# Mutating a nanobody against a DUF86 protein

Our target was a DUF86 domain-containing protein from Clostridiaceae.

Target sequence: MNQNENIEILSEAVGYCEKLYSGMNKMVINISERNLIDIETYFKNILEGFNWVLEVSVYASRIIGEKLDLKQIQEKIQKYIDGYNNLDLLYVADVVEFELMPQVEIFYDIINRTLSNI

Starting nanobody, numbered sequentially along the chain: EVQLVESGGGVVQPGGSLRLSCAASGFTLSRRIMYWYRQAAGIERELIAAIFPRGGTNYVDSVKGRFTISRDNSENTMYLQMNSLRAEDTGLYYCARFLFESGLKKAEIAFIWGQGTLVTVSS

Here is the predicted structure of the unmutated complex.
Amino acid sequence: MNQNENIEILSEAVGYCEKLYSGMNKMVINISERNLIDIETYFKNILEGFNWVLEVSVYASRIIGEKLDLKQIQEKIQKYIDGYNNLDLLYVADVVEFELMPQVEIFYDIINRTLSNI
Amino acid sequence: EVQLVESGGGVVQPGGSLRLSCAASGFTLSRRIMYWYRQAAGIERELIAAIFPRGGTNYVDSVKGRFTISRDNSENTMYLQMNSLRAEDTGLYYCARFLFESGLKKAEIAFIWGQGTLVTVSS
């Protein structure tokens, strides 16, 4: 039956975590260099990508019986949104580098471990 | 507003069949990983099946071969066909989705559940 989609979605999410992480790092660098030309596009794309990876990570965590701290994750994303809406881009860069990027590392680890167990 | 409404539960003898429905509103069901859970008395809700956006499915071992998850995208509805029912299948059945919504002002992260539909398997 369609059991390959389980593996396929997890595998796609692994690759996407790498792209999302790279995009986050580039946003941090761009802000530090005051390169704000594409900043709104980065802001929206990171939110969209984070949401998708989070959805897959929640599924993966249920398969391997581990808990994600969804309240803490929501707080991290809220800081990101609030910082951008306040135009405090240095704060946004700090949230991305020190809160969101480490969270993506957690997602990457959970998804890879789920793939290893199925 | 995101809502899920389960229906189709009832009383059935062992070996019988039931089809549960999960009607979704406020989002496109086929764009999300959708879940079926069940809860027996005194036990935490347990995952039993999932369906993925491209139609792939996953089942826990206790229901494999007996339960089939499907959907009708034109009706925005997911189904659980339950065959060869056993006493241990008795419980409240929930459909669920994970919600992450960002309206550029607020993040909302939660599992969204329906109210549940009761399945009783008794002789």
């Amino acid at each position: 039956m369609n059991q390959n989609e389980n593996i396929e979605i997890l595998s796609e999410a692994v690759g996407y975590c790498e792209k999302l992480y790279s995009g986050m790092n580039k946003m941090v660098i761009n802000i530090s260099e005051r390169n704000l030309i594409d900043i709104e596009t980065y802001f929206k794309n990171i939110l969209e990508g984070f949401n998708w990876v989070l959805e897959v990570s929640v599924y993966a965590s249920r398969i391997i019986g581990e808990k994600l701290d969804l309240k803490q994750i929501q707080e991290k994303i809220q800081k990101y949104i609030d910082g951008y809406n306040n135009l405090d881009l240095l704060y946004v860069a700090d949230v991305v580098e020190f809160e969101l990027m480490p969270q993506v590392e957690i997602f990457y680890d959970i998804i890879n471990r789920t793939l290893s167990n199925i | 507003e995101v809502q899920l409404v389960e229906s189709g539960g009832g009383v059935v003898q062992p070996g019988g069949s039931l089809r549960l429905s999960c009607a979704a509103s406020g989002f496109t069901l086929s764009r999300r990983i959708m879940y079926w859970y069940r809860q027996a008395a005194g036990i935490e809700r347990e995952l039993i099946a999932a369906i993925f956006p491209r139609g792939g499915t996953n089942y826990v071992d206790s229901v494999k071969g007996r339960f089939t998850i499907s959907r009708d995208n034109s009706e925005n509805t997911m189904y659980l066909q339950m065959n060869s029912l056993r006493a241990e299948d008795t419980g409240l059945y929930y459909c669920a989705r994970f919600l992450f919504e960002s309206g550029l002002k607020k993040a909302e992260i939660a599992f969204i559940w329906g109210q549940g539909t009761l399945v009783t398997v008794s002789s």

All structures and binding effects here were computed predictions, with nothing measured experimentally.

## 1. R32F

Bearing R32F in CDR1, the binder was predicted to bind far less strongly than the starting design. Its R32 had only grazed target E55, yet phenylalanine left it without a reliable pose. Perhaps a positive charge near that glutamate mattered.

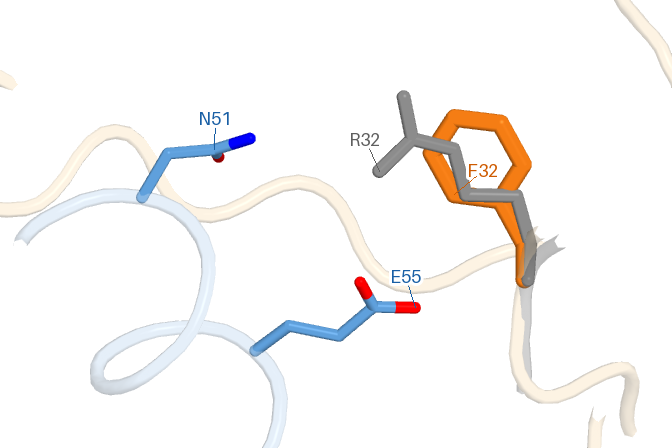
R32F laid onto the earlier pose, with the old side chain in gray, the new one in orange, and target N51 and E55 in blue. Only one of the repeated predictions is pictured each time, with dashes for its possible hydrogen bonds; the text follows the consensus of the predictions, so the two can differ.

## 2. S102A+I109E

So here was the deal with S102A+I109E: it was modelled to bind far worse than the start. In CDR3, S102 had made little contact, but I109 had nestled against target L54, L70, I73 and Q74. No convincing complex emerged, plausibly because that largely nonpolar patch disfavored a charge.

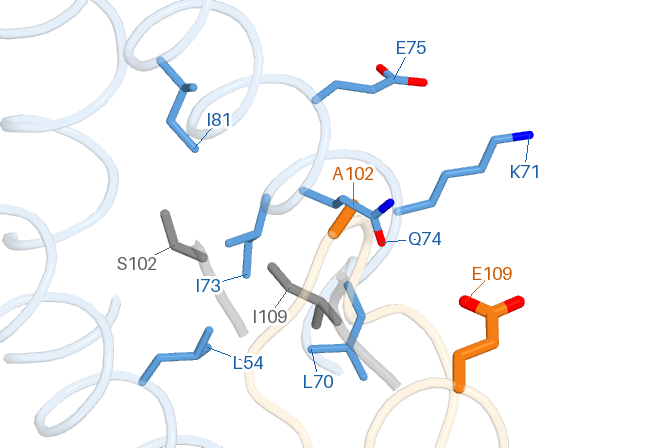
S102A+I109E overlaid on the earlier pose, with target L54, L70, I73, Q74 and I81.

## 3. R32H+F111D

The R32H+F111D variant was expected to bind far less tightly than the start, still the best design so far. It lost the arginine near target E55, and aspartate replaced a ring that had rested on target V58 and R62. Either mutation could explain why its placement became uncertain.

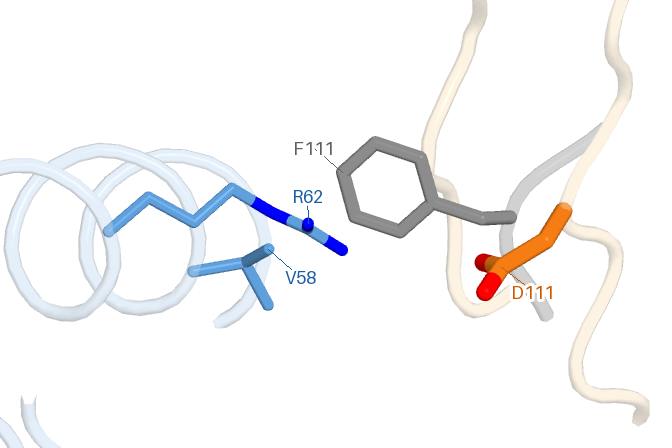
F111D beside target V58 and R62.

## 4. F52V

Against the best design so far, F52V likely won on binding, by a wide predicted margin, and was carried forward. In CDR2, F52 had touched target E5, N6, I9 and Y59, whereas valine kept only I9 and Y59. Binder G56 lost its backbone hydrogen bond to target E5, while binder I33 gained packing against target E55. The smaller side chain may have let the loops settle more comfortably against the helices.

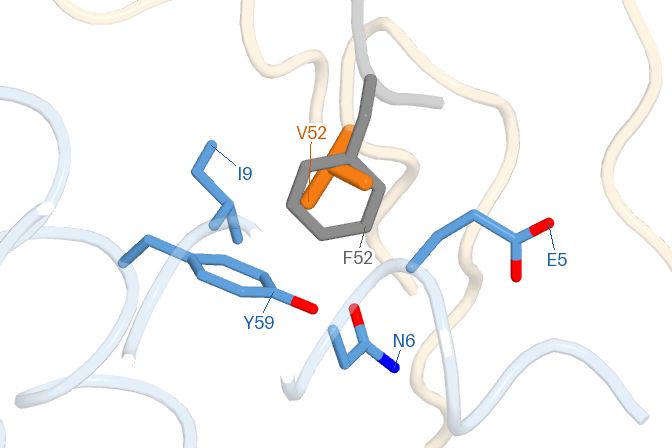
F52V among target E5, N6, I9 and Y59.

## 5. I109V

The expected effect of I109V on affinity was about nil, so the F52V design stayed in front. Valine gave up target I73 but still met L54, L70 and Q74, with the backbone hydrogen bond to Q74 intact. One carbon fewer seemed tolerable here.

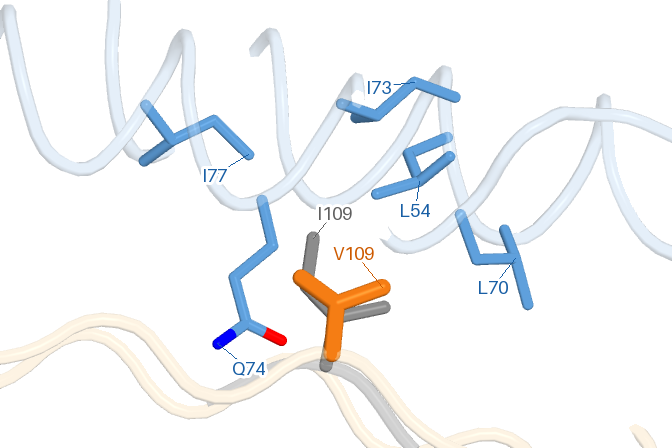
I109V with target L54, L70, I73, Q74 and I77.

## 6. R32Y+V52F+G56P

Once R32Y+V52F+G56P was in the sequence, predicted affinity was far lower than for the F52V design. There, binder R32 had formed a salt bridge with target E55. This variant removed that charge, restored the bulky ring at binder position 52, and put a rigid proline near target N2, E5 and N6. With no dependable pose, the blame could not be divided.

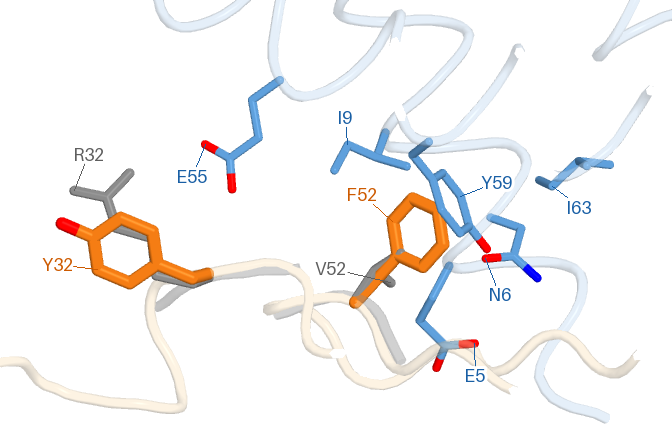
V52F and R32Y overlaid on the earlier pose, with target E5, I9, E55 and Y59.

## 7. K105G+I109V

Bearing K105G+I109V, the binder was predicted to bind more strongly, and both mutations joined F52V. Glycine kept the backbone hydrogen bond to target Q78, and V109 kept its own to target Q74 while packing less widely. Binder A107 gained packing on Q78, although backbone bonds from binder L104 to target N85 and from A107 to Q74 disappeared. Since I109V alone had tied, the gain probably depended on glycine, which may have eased the turn in CDR3.

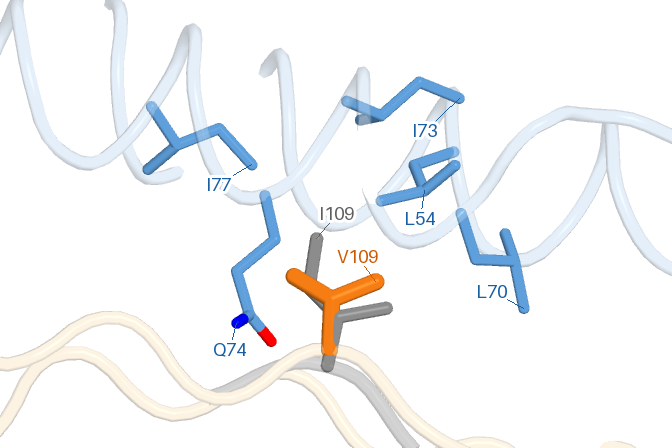
I109V beside target L54, L70, I73, Q74 and I77.

## 8. I33A+Y35F+F98M

The deal with I33A+Y35F+F98M was far worse computed binding, so it was dropped. Alanine shortened a side chain that had touched target I9, E55 and Y59. Phenylalanine lacked the hydroxyl that had bonded to the backbone of target Y59, and methionine replaced a ring lying against target L54, E55, V58 and L70. No trustworthy pose showed which loss mattered most.

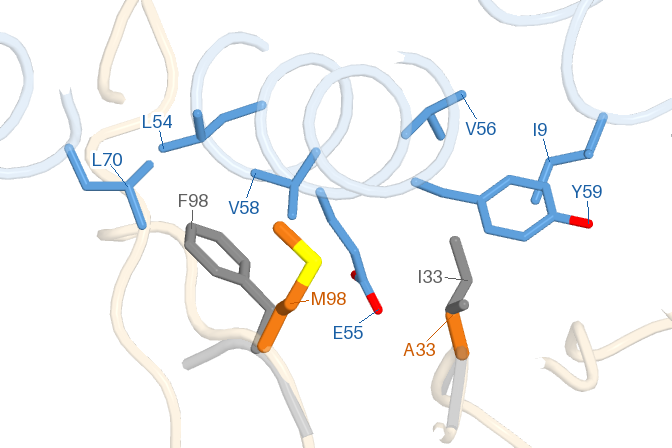
F98M and I33A overlaid on the earlier pose, with target I9, E55, V58, Y59 and L70.

## 9. R32N+A107Q

The R32N+A107Q variant was expected to bind far less tightly than the best design so far. Asparagine could not keep the salt bridge to target E55, and glutamine may have been too large where binder A107 had tucked against target I77 and Q78. Both remained guesses, since the binder could not be placed with confidence.

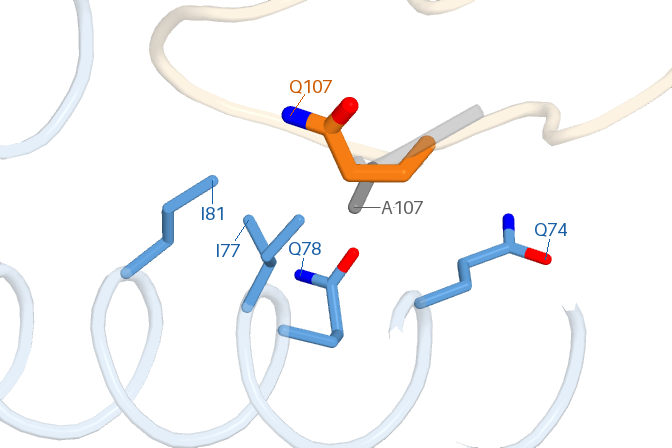
A107Q with target Q74, I77, Q78 and I81.

## 10. I33K+V52A

Against the best design so far, I33K+V52A likely lost on binding, and the predicted gap was large. Binder I33 and V52 had both leaned on target I9 and Y59. Charging one and shrinking the other probably undermined that shared hydrophobic contact, and no clear binding mode remained.

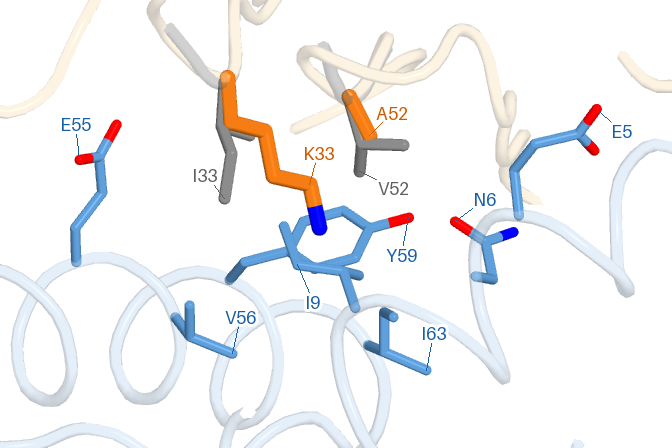
I33K+V52A overlaid on the earlier pose, with target E5, I9, E55 and Y59.

## 11. F98L+A110E

The predicted effect of F98L+A110E on affinity was beneficial, and both mutations were kept. Binder F98 had reached target L54, E55, V58 and L70, but leucine touched only V58. Binder position 110 made no lasting contact before or after. Neighboring contacts shifted both ways: binder F100, for example, gained target E55 and lost L47. The contacts alone did not explain the improvement.

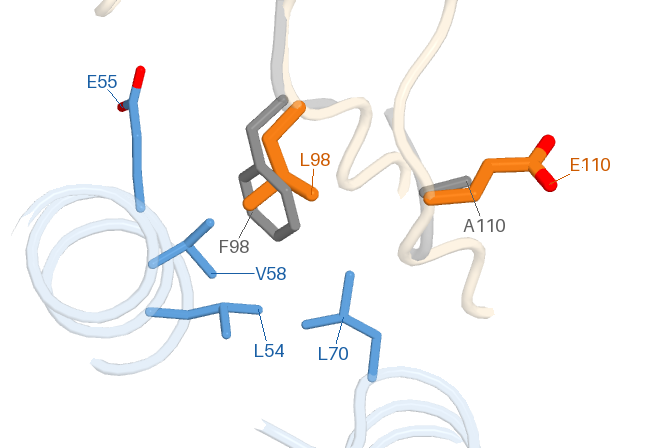
F98L+A110E with target L54, E55, V58 and L70.

## 12. N58Y+F100I+E108I

Once N58Y+F100I+E108I was in the sequence, computed affinity was higher, making this the best design so far. Binder Y58 met target Y59 and I63 as asparagine had, but offered a broader, aromatic surface. Binder I100 kept target N51 and E55 and added L54, while position 108 still only brushed target Q74. Better nonpolar packing was a plausible cause, though no mutation was tested alone.

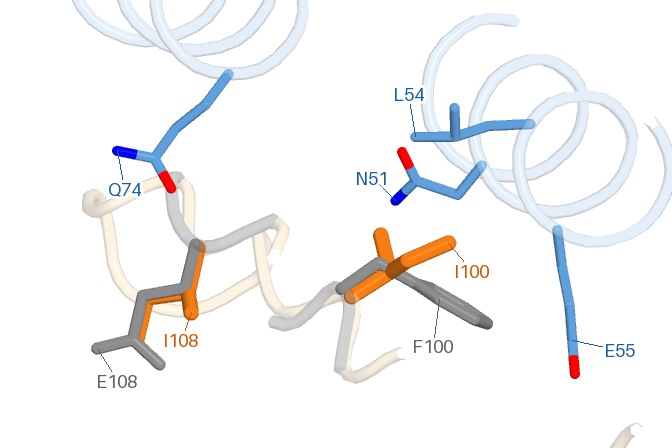
F100I and E108I with target N51, L54, E55 and Q74.

## 13. R32H+I33L+R54L

Bearing R32H+I33L+R54L, the binder was predicted to bind far less strongly, and was set aside. It lost the salt bridges from its R32 to target E55 and from its R54 to target E8 and E12. It also docked differently, with binder L33 on target L47 and N51, and binder L54 on target Q74, E75 and Q78. The arginines may have helped fix its orientation.

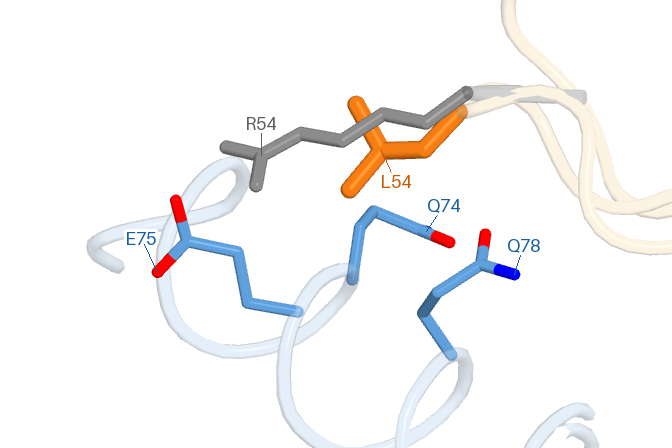
R54L beside target Q74, E75 and Q78, with the old binder laid onto the new pose.

## 14. R54N+G56R+K106W

Here was the deal with R54N+G56R+K106W: it was modelled to bind far worse than the best design so far. Binder G56 and K106 had only skimmed the target, whereas R54 had paired with target E8 and E12. Losing those salt bridges was one suspect and added bulk another, but the pose was too uncertain to decide.

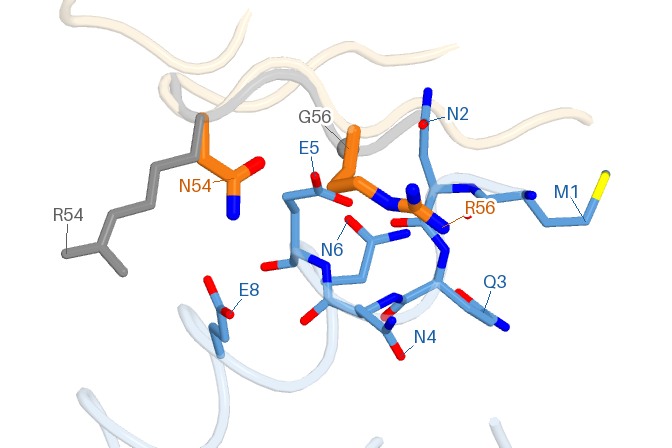
R54N and G56R overlaid on the earlier pose, with target N2, E5, N6 and E8.

## 15. Y58D+L98Y+A107N

The Y58D+L98Y+A107N variant was expected to bind far less tightly than the best design so far. Binder D58 traded packing on target Y59 and I63 for hydrogen bonds to target N6 and Y59. Binder Y98 added target L70, and binder N107 bonded to target Q74 and Q78, but binder V109 and G105 lost their backbone bonds to those glutamines. The new polar contacts apparently failed to repay the lost packing and backbone bonds.

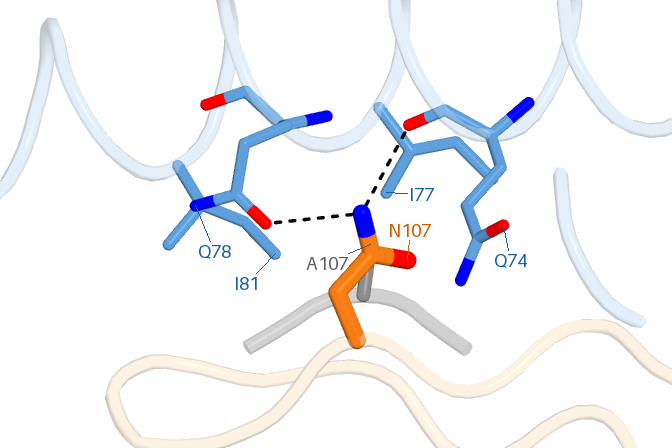
A107N among target Q74, I77, Q78 and I81.

## What the predictions favored

The overall best was variant 12, carrying F52V+N58Y+F98L+F100I+K105G+E108I+I109V+A110E. It had a confidently modelled interface and was predicted to bind far better than the start.

Final sequence: EVQLVESGGGVVQPGGSLRLSCAASGFTLSRRIMYWYRQAAGIERELIAAIVPRGGTYYVDSVKGRFTISRDNSENTMYLQMNSLRAEDTGLYYCARLLIESGLGKAIVEFIWGQGTLVTVSS

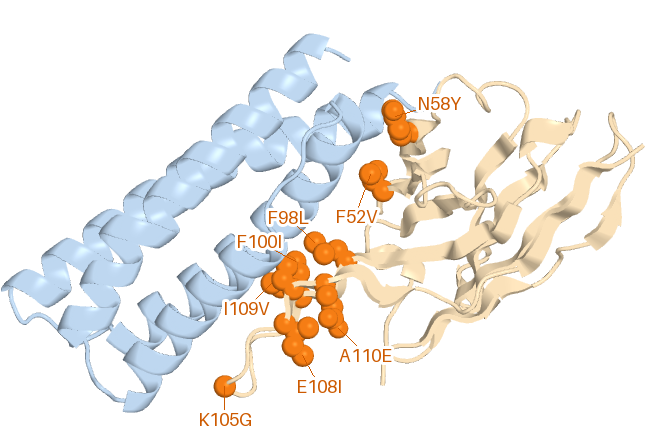
The final complex, with the target pale blue, the binder pale orange, and side chains that differ from the start as orange spheres.

So what did this helical surface want? First, the predictions favored arginines facing its glutamates: binder R32 at target E55, and binder R54 at target E8 and E12. Second, they favored nonpolar and aromatic side chains around target Y59, supplied by binder I33, Y35, A50, V52 and Y58. Third, in CDR3, they favored L98, I100, V109 and F111 over the target patch of L54, V58 and L70. Backbone hydrogen bonds accompanied that packing, from binder V109 to target Q74 and from the binder's small G105 and A107 to target Q78.

The clearest things to avoid were phenylalanines at binder positions 32 and 52. More tentatively, because these mutations came in groups, the predictions disfavored replacing binder R54, enlarging A107, or putting a charge at packing positions 33, 58, 109 and 111.